The binder covers a patch of helices and adjoining loops on a HEAT repeat domain-containing protein from Gemmataceae, where hydrophobic side chains lie beside charged ones.

Target sequence: MLGWFKRLRGSGDRALRYATAAQVRAADPDVRCRVAEQLGGVPDPWACDELLVLLKDMMPEVRNAALDALRRQGPNATAVLIQALEYADPKIAVPAANVLGELRDLDAVRPLLLVMKFGSPEIRAAATRALISYGRAAIPALALALQDPDPWTRTRGEEILAAIRESIRSQESPTPTPDSDKVG

Starting binder, a nanobody (VHH): EVQLVESGGGLVQPGGSLRLSCAASGRTIIPYSMAWYRQAPGKGRELVAGIGFLGTTHYADSVKGRFTISRDNAKNTLYLQMNSLRPEDTAVYYCAAIPYGSSSDGIKNPDDFEYWGQGTLVTVSS

A model of the two together, with the target as the first chain:
Amino acid sequence: MLGWFKRLRGSGDRALRYATAAQVRAADPDVRCRVAEQLGGVPDPWACDELLVLLKDMMPEVRNAALDALRRQGPNATAVLIQALEYADPKIAVPAANVLGELRDLDAVRPLLLVMKFGSPEIRAAATRALISYGRAAIPALALALQDPDPWTRTRGEEILAAIRESIRSQESPTPTPDSDKVG
Amino acid sequence: EVQLVESGGGLVQPGGSLRLSCAASGRTIIPYSMAWYRQAPGKGRELVAGIGFLGTTHYADSVKGRFTISRDNAKNTLYLQMNSLRPEDTAVYYCAAIPYGSSSDGIKNPDDFEYWGQGTLVTVSS
């Protein structure tokens, strides 16, 4: 008899989920901030689902706590952050795009390209910055955008690819000091 | 204007599989969130599965693990793969669409959807 019971031993986890769900919906924003912080360390997928609820909170400090927790979740947060982009609210979508740019998960490249096309100007700008921050890692997924039937998507893909190549060239070349021949 | 046409319904035995398609015309579905709803006789419409503008998926508890929603933006088509079908899955299945940015809570409320197909009947019976 192996440890197959371990995957089905969820009674303590269910109690944690119920208590956490109540704190996520507490009237006091300080309680909601503290549970957001705790959720950043919870490895189970339901934690990111609750962080998405908090990312849509009316209070900026709660939203910021949820963003920080999603950063700590790392790649586990990518799906929830893409879902946050689907809300056309810059207070939610812009920070979500910024965190996606920090995580650089390739699963977000095509979602970010679509947001560049259909988002409001502030959201489009955030998605552009995020894609450029991916650097070389985004090139294969951008190649798929160059095959898109929509000419606008192809043109934006080319522009992002060009910006990434320029960023790479600047990083690989020594940054000039005042007058490139004079190092202090 | 988006026009939605479902296909792929039919009669299938319990445990069988079906794949529903929803072909969209008039406009690209790219800036739309899409969903499958179903309506059994004498009941209201209920969400089966949804897929957001950027590919985020949602499933009703009763179908989770058995059904898979997907979209092919190049073919302007939404799909529902239905496996391990049960008699309680018998219903008319409807495709629906809502523009990006129109709903605060995504795809859970049928009253928020702007476009609906005519439906395709799925019957699961011995």

Numbering is sequential along each chain, not by an antibody scheme. At the start, the binder's CDR1 loop rests on target F118, CDR2 covers the surface around target E86 and L114, and CDR3 reaches target E86, A88, F118 and K56. All structures and outcomes here come from computation, and none from experiment. Each step makes substitutions in the parent, the best design so far.

## Step 1

Is F53Y with T56M, both in CDR2, expected to increase affinity for the target?

Result: No; a large decrease is expected. In the parent, binder F53 lies against target L114 and F118, and binder T56 against target Q83. The variant cannot be placed reliably, so whether the added hydroxyl or the longer methionine fits poorly is unclear.

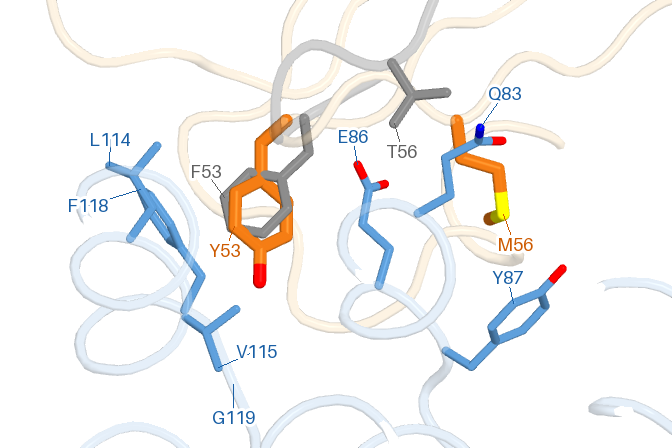
F53Y and T56M, with old side chains gray, new ones orange, and target residues, including Q83, L114 and F118, blue. Here and below, any dashes link polar atoms that lie close in one sampled model; a bond that most other predictions lack is treated as absent in the text.

## Step 2

Is the predicted effect of G52R, S103Q and S104Q on affinity positive, negative, or null?

Result: Positive, and this becomes the parent. In CDR2, R52 lies against target E86, which glycine only grazes, and their opposite charges may help. In CDR3, Q104 trades serine's faint contact with target Y87 for a firmer one with D89, while Q103 makes no lasting contact. Binder T56 also gains a hydrogen bond to target E86, and binder Y100 reaches target G119. No substitution can be credited alone.

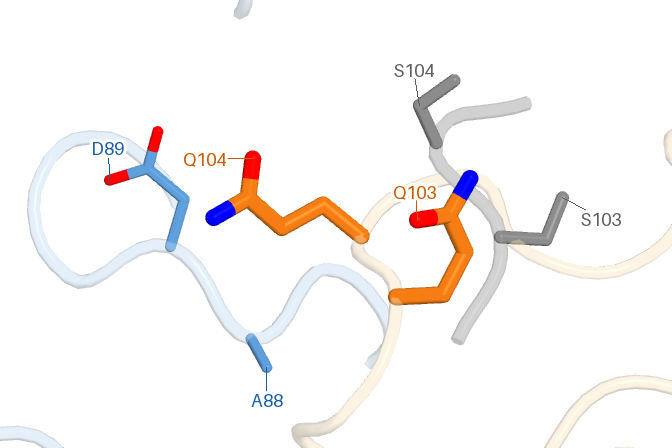
S104Q and S103Q with target A88 and D89.

## Step 3

After I30E and S33N in CDR1, is the binder predicted to attach better than before?

Result: Yes, it is predicted to attach better, and both are carried forward. Binder E30 keeps isoleucine's contact with target F118 and adds a salt bridge to target K117. That charge pair is a plausible cause, though N33, which has no stable contact, is not tested separately. Meanwhile, binder F53 shifts from target F118 toward E86, and binder Y100 loses a hydrogen bond to the backbone of target L85.

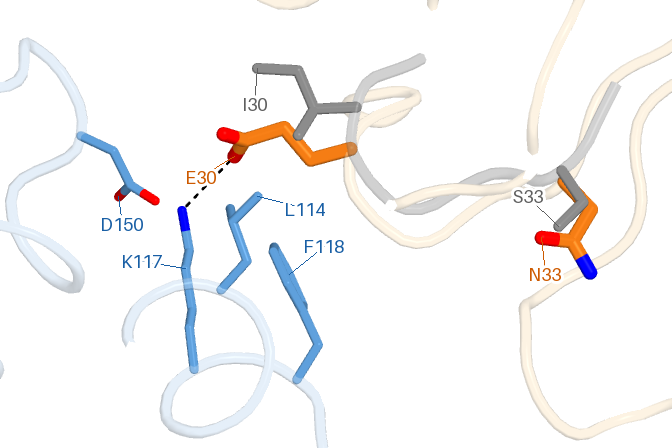
I30E and S33N with target L114, K117 and F118.

## Step 4

Are Q103S, D112N and E114Q in CDR3 expected to increase affinity?

Result: No; little change is expected, and the parent stays. None of these binder positions holds a target contact before or after, which may be why removing two negative charges matters so little.

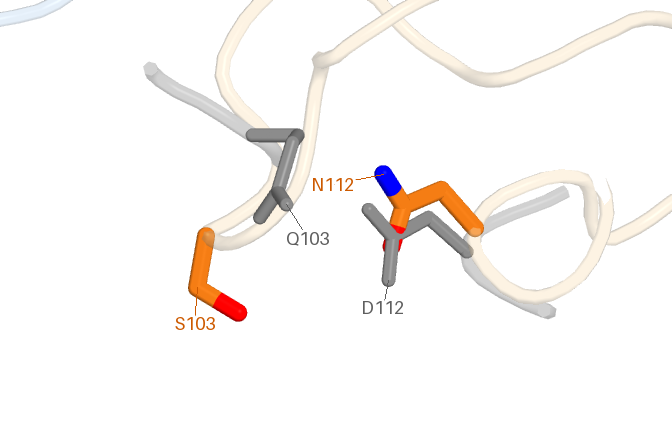
Q103S and D112N, with no target residue close enough to draw.

## Step 5

Is the modelled effect of G101F in CDR3 on affinity positive, negative, or null?

Result: Essentially null, so it is not kept. Glycine only brushes target A88, and the much larger ring does no more than brush A88 and F118. Binder R52 gains a salt bridge to target E86 without evident benefit.

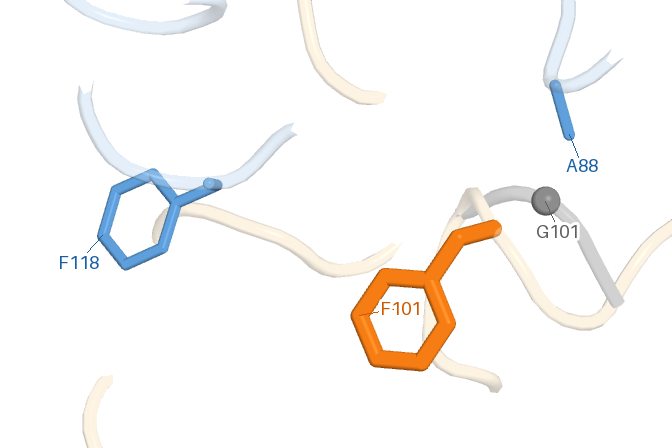
G101F with target A88 and F118.

## Step 6

After R52K, F53R and T56K in CDR2, is the binder predicted to attach better?

Result: No, it is predicted to attach far less well, and the parent stands. All three original residues touch target E86, with binder T56 hydrogen-bonding to it and binder F53 also meeting target V115. The variant has no dependable modelled position. Extra positive charge near a glutamate may be a poor exchange for an aromatic ring and threonine's hydroxyl.

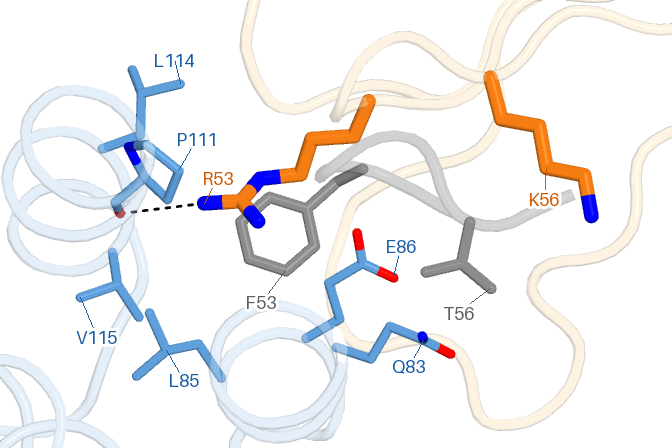
F53R and T56K with target Q83, E86 and V115.

## Step 7

Is G101L in CDR3 expected to increase affinity?

Result: Yes, an increase is expected, and L101 joins the parent. Where glycine hardly reaches target A88, leucine settles against A88, G119 and S120. Binder F53 also moves from target E86 back to F118. Since phenylalanine at 101 brings no gain, the benefit probably comes from leucine's flexible, branched shape fitting these target loops, and not from bulk alone.

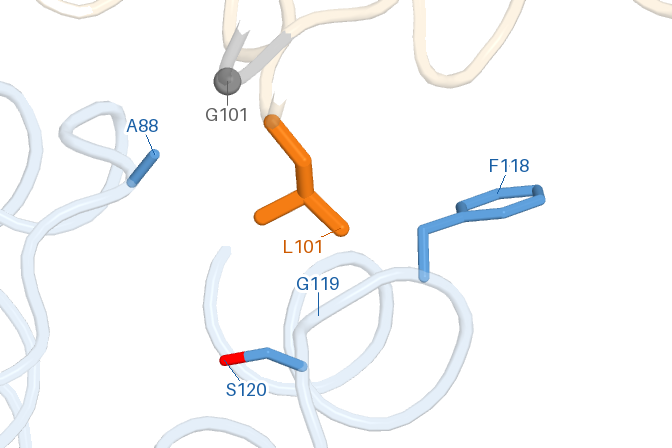
G101L with target A88, F118, G119 and S120.

## Step 8

Is the predicted effect on affinity of R52Y, F53I and G55Y in CDR2 positive, negative, or null?

Result: Strongly negative, so none is kept. Binder Y52 still rests on target E86, but I53 only skims E86 and L114, giving up the ring's contacts with target L114, V115 and F118. Binder Y55 lacks glycine's backbone hydrogen bond to target E86, perhaps because the loop changes shape. Binder T56 leaves target Q83, and binder L101 leaves target A88. New contacts from binder Y100 to target L85 and A88 do not appear to compensate.

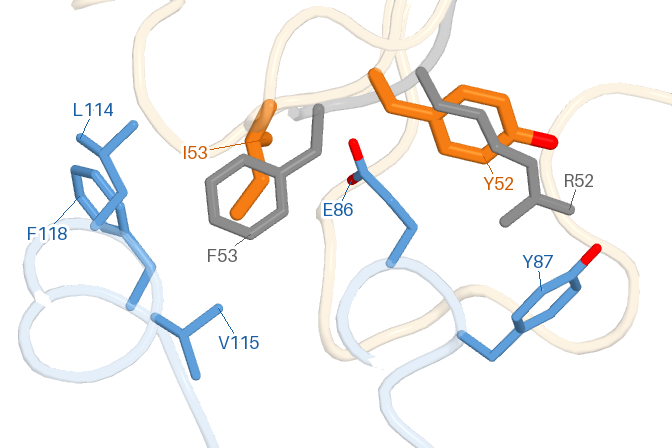
F53I and R52Y with target E86, L114, V115 and F118.

## Step 9

After I98V in CDR3, is the binder expected to attach better?

Result: No, it is expected to attach about as before, and the parent stays. Neither side chain engages the target consistently. As in step 5, a salt bridge forms between binder R52 and target E86 without improving the design.

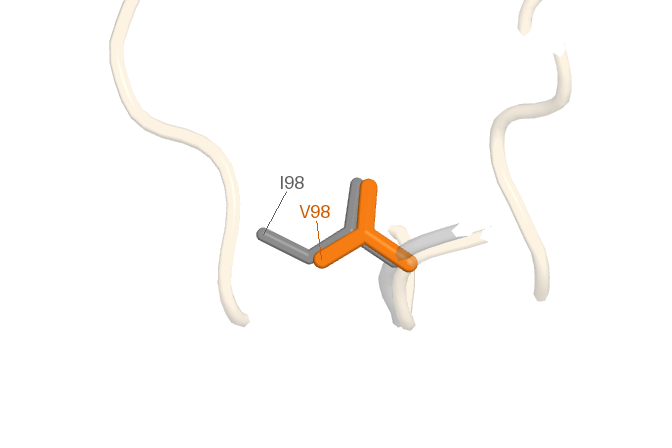
I98V, with no target residue near enough to show.

## Step 10

Is Y100S with L101V, both in CDR3, expected to increase affinity?

Result: No; a large decrease is expected, and both are dropped. Binder Y100 spans target E86, F118 and G119, whereas serine just grazes target A88. Of leucine's target contacts, valine retains only G119. Binder F53 also slips from target L114 and F118 toward E86, suggesting that these CDR3 side chains help seat CDR2.

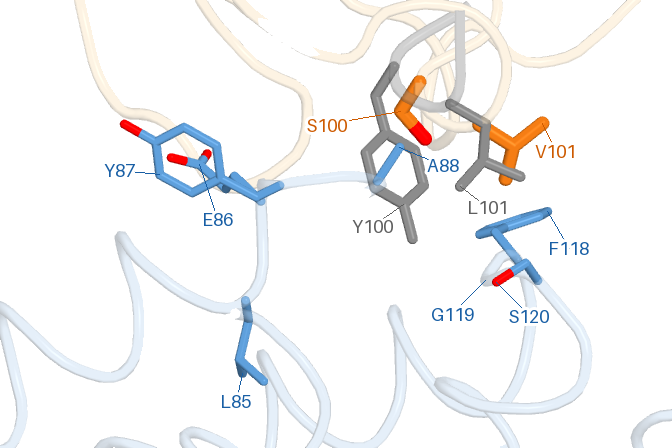
L101V and Y100S with target E86, A88, F118 and G119.

## Step 11

Is the computed effect of F113M in CDR3 on affinity positive, negative, or null?

Result: Null, or nearly so, and binder F113 stays. Neither residue has a lasting target contact, so exchanging one hydrophobic side chain for another seems to leave the interface undisturbed.

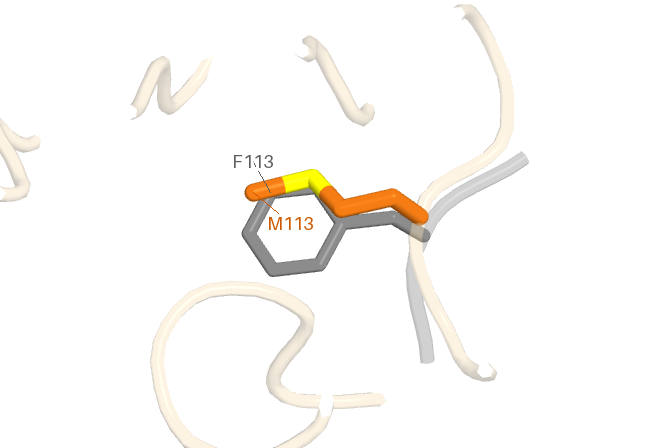
F113M, with no target residue within drawing range.

## Step 12

After L54R in CDR2, is the binder predicted to attach better?

Result: No, it is predicted to attach far less well, so leucine stays. Binder L54 nestles among target I82, L85, E86, P111 and L114, with a backbone hydrogen bond to E86. No reliable complex emerges with arginine, probably because this largely hydrophobic site cannot bury a long, charged side chain.

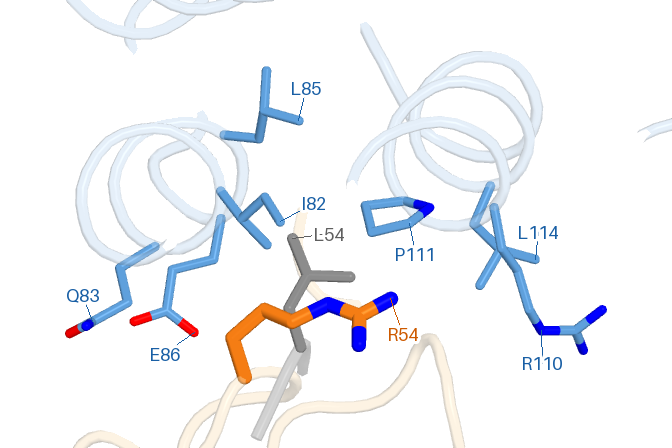
L54R with target I82, L85, E86, P111 and L114.

## Step 13

Is Y100T in CDR3 expected to increase affinity?

Result: No; a large decrease is expected, and the parent stands. Threonine only skims target F118, where tyrosine covers E86, F118 and G119. Binder F53 again leaves target L114 and F118 for E86, and binder L101 loses target A88. This lone substitution suggests that the tyrosine ring both supplies contact and steadies its neighbours.

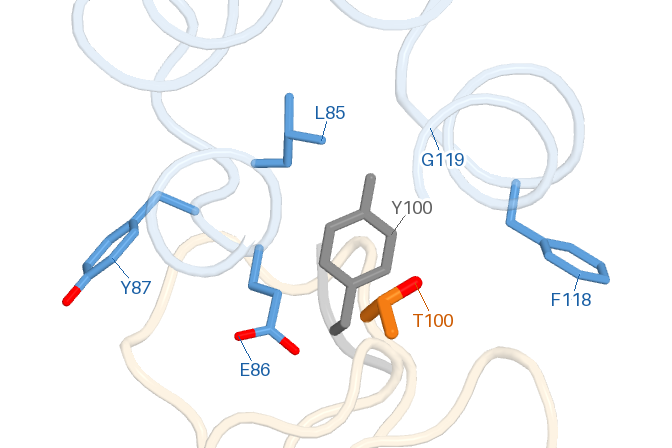
Y100T with target E86, F118 and G119.

## Step 14

Is the predicted effect of E30I, P31F and Y100L on affinity positive, negative, or null?

Result: Strongly negative, and none is kept. In the parent, E30 and P31 in CDR1 and Y100 in CDR3 all touch target F118. The variant gives up the charge that pairs with target K117, a rigid proline and the tyrosine ring. Its placement is too uncertain to show new contacts, and these losses cannot be separated.

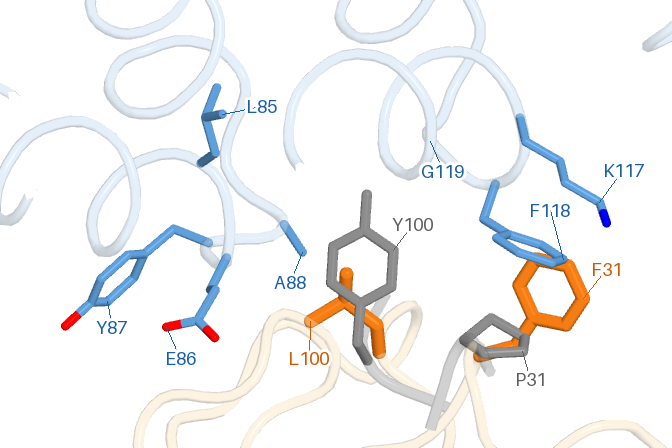
Y100L and P31F, laid onto the parent's pose, with target E86, K117 and F118.

## Step 15

After P31I, T56S and Y100I, one in each CDR, is the binder expected to attach better?

Result: No, it is expected to attach far less well, and the parent remains. Binder P31 and Y100 flank target F118 in the parent, while binder T56 meets target Q83 and E86. The variant yields no trustworthy arrangement on the target. Losing tyrosine could be enough, judging by step 13, but the other substitutions may contribute.

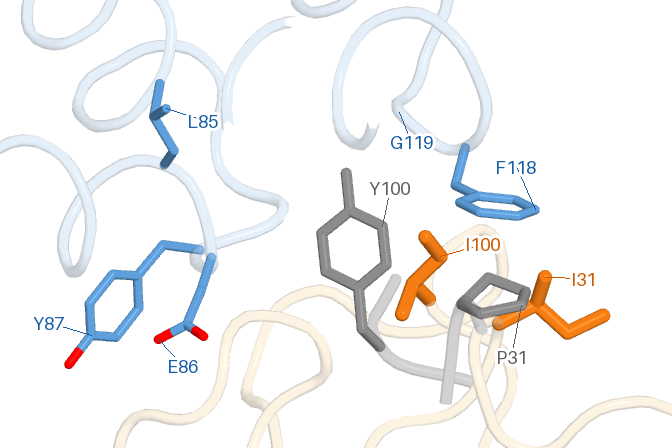
Y100I and P31I with target E86, F118 and G119.

## What the target wants

The best design carries G52R, S103Q, S104Q, I30E, S33N and G101L. It is predicted to bind far better than the start, with a confidently modelled interface.

Final sequence: EVQLVESGGGLVQPGGSLRLSCAASGRTIEPYNMAWYRQAPGKGRELVAGIRFLGTTHYADSVKGRFTISRDNAKNTLYLQMNSLRPEDTAVYYCAAIPYLSQQDGIKNPDDFEYWGQGTLVTVSS

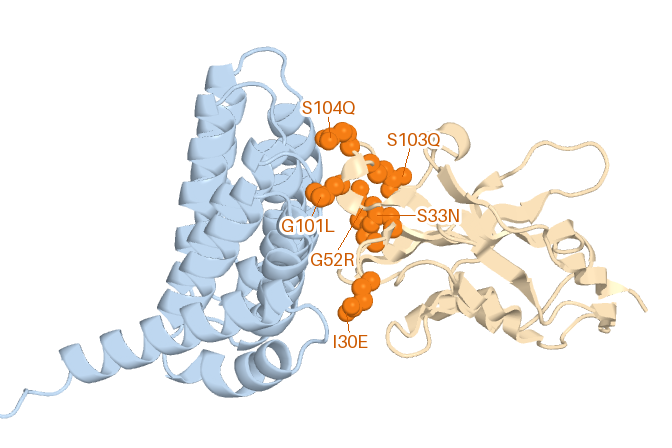
The final complex, with the target pale blue, the binder pale orange, and side chains that differ from the start as orange spheres.

The predictions favor a hydrophobic core: binder L54 among target I82, L85, P111 and L114, binder Y100 across target E86, F118 and G119, and binder L101 against target A88, G119 and S120. Single substitutions support each of these choices.

On less direct evidence, they favor the ring of binder F53 on target L114, V115 and F118, binder P31 beside target F118, and an acidic residue at binder position 30 facing target K117. Around target E86, they favor the binder's long, basic R52, the backbone hydrogen bonding of G55 and the small, polar T56.

They argue against positive charge at binder position 54, smaller nonaromatic side chains at 100, and replacing F53 along with its CDR2 neighbours. The changes tried at binder positions 98, 112, 113 and 114, which lack lasting target contacts, offer no predicted gain.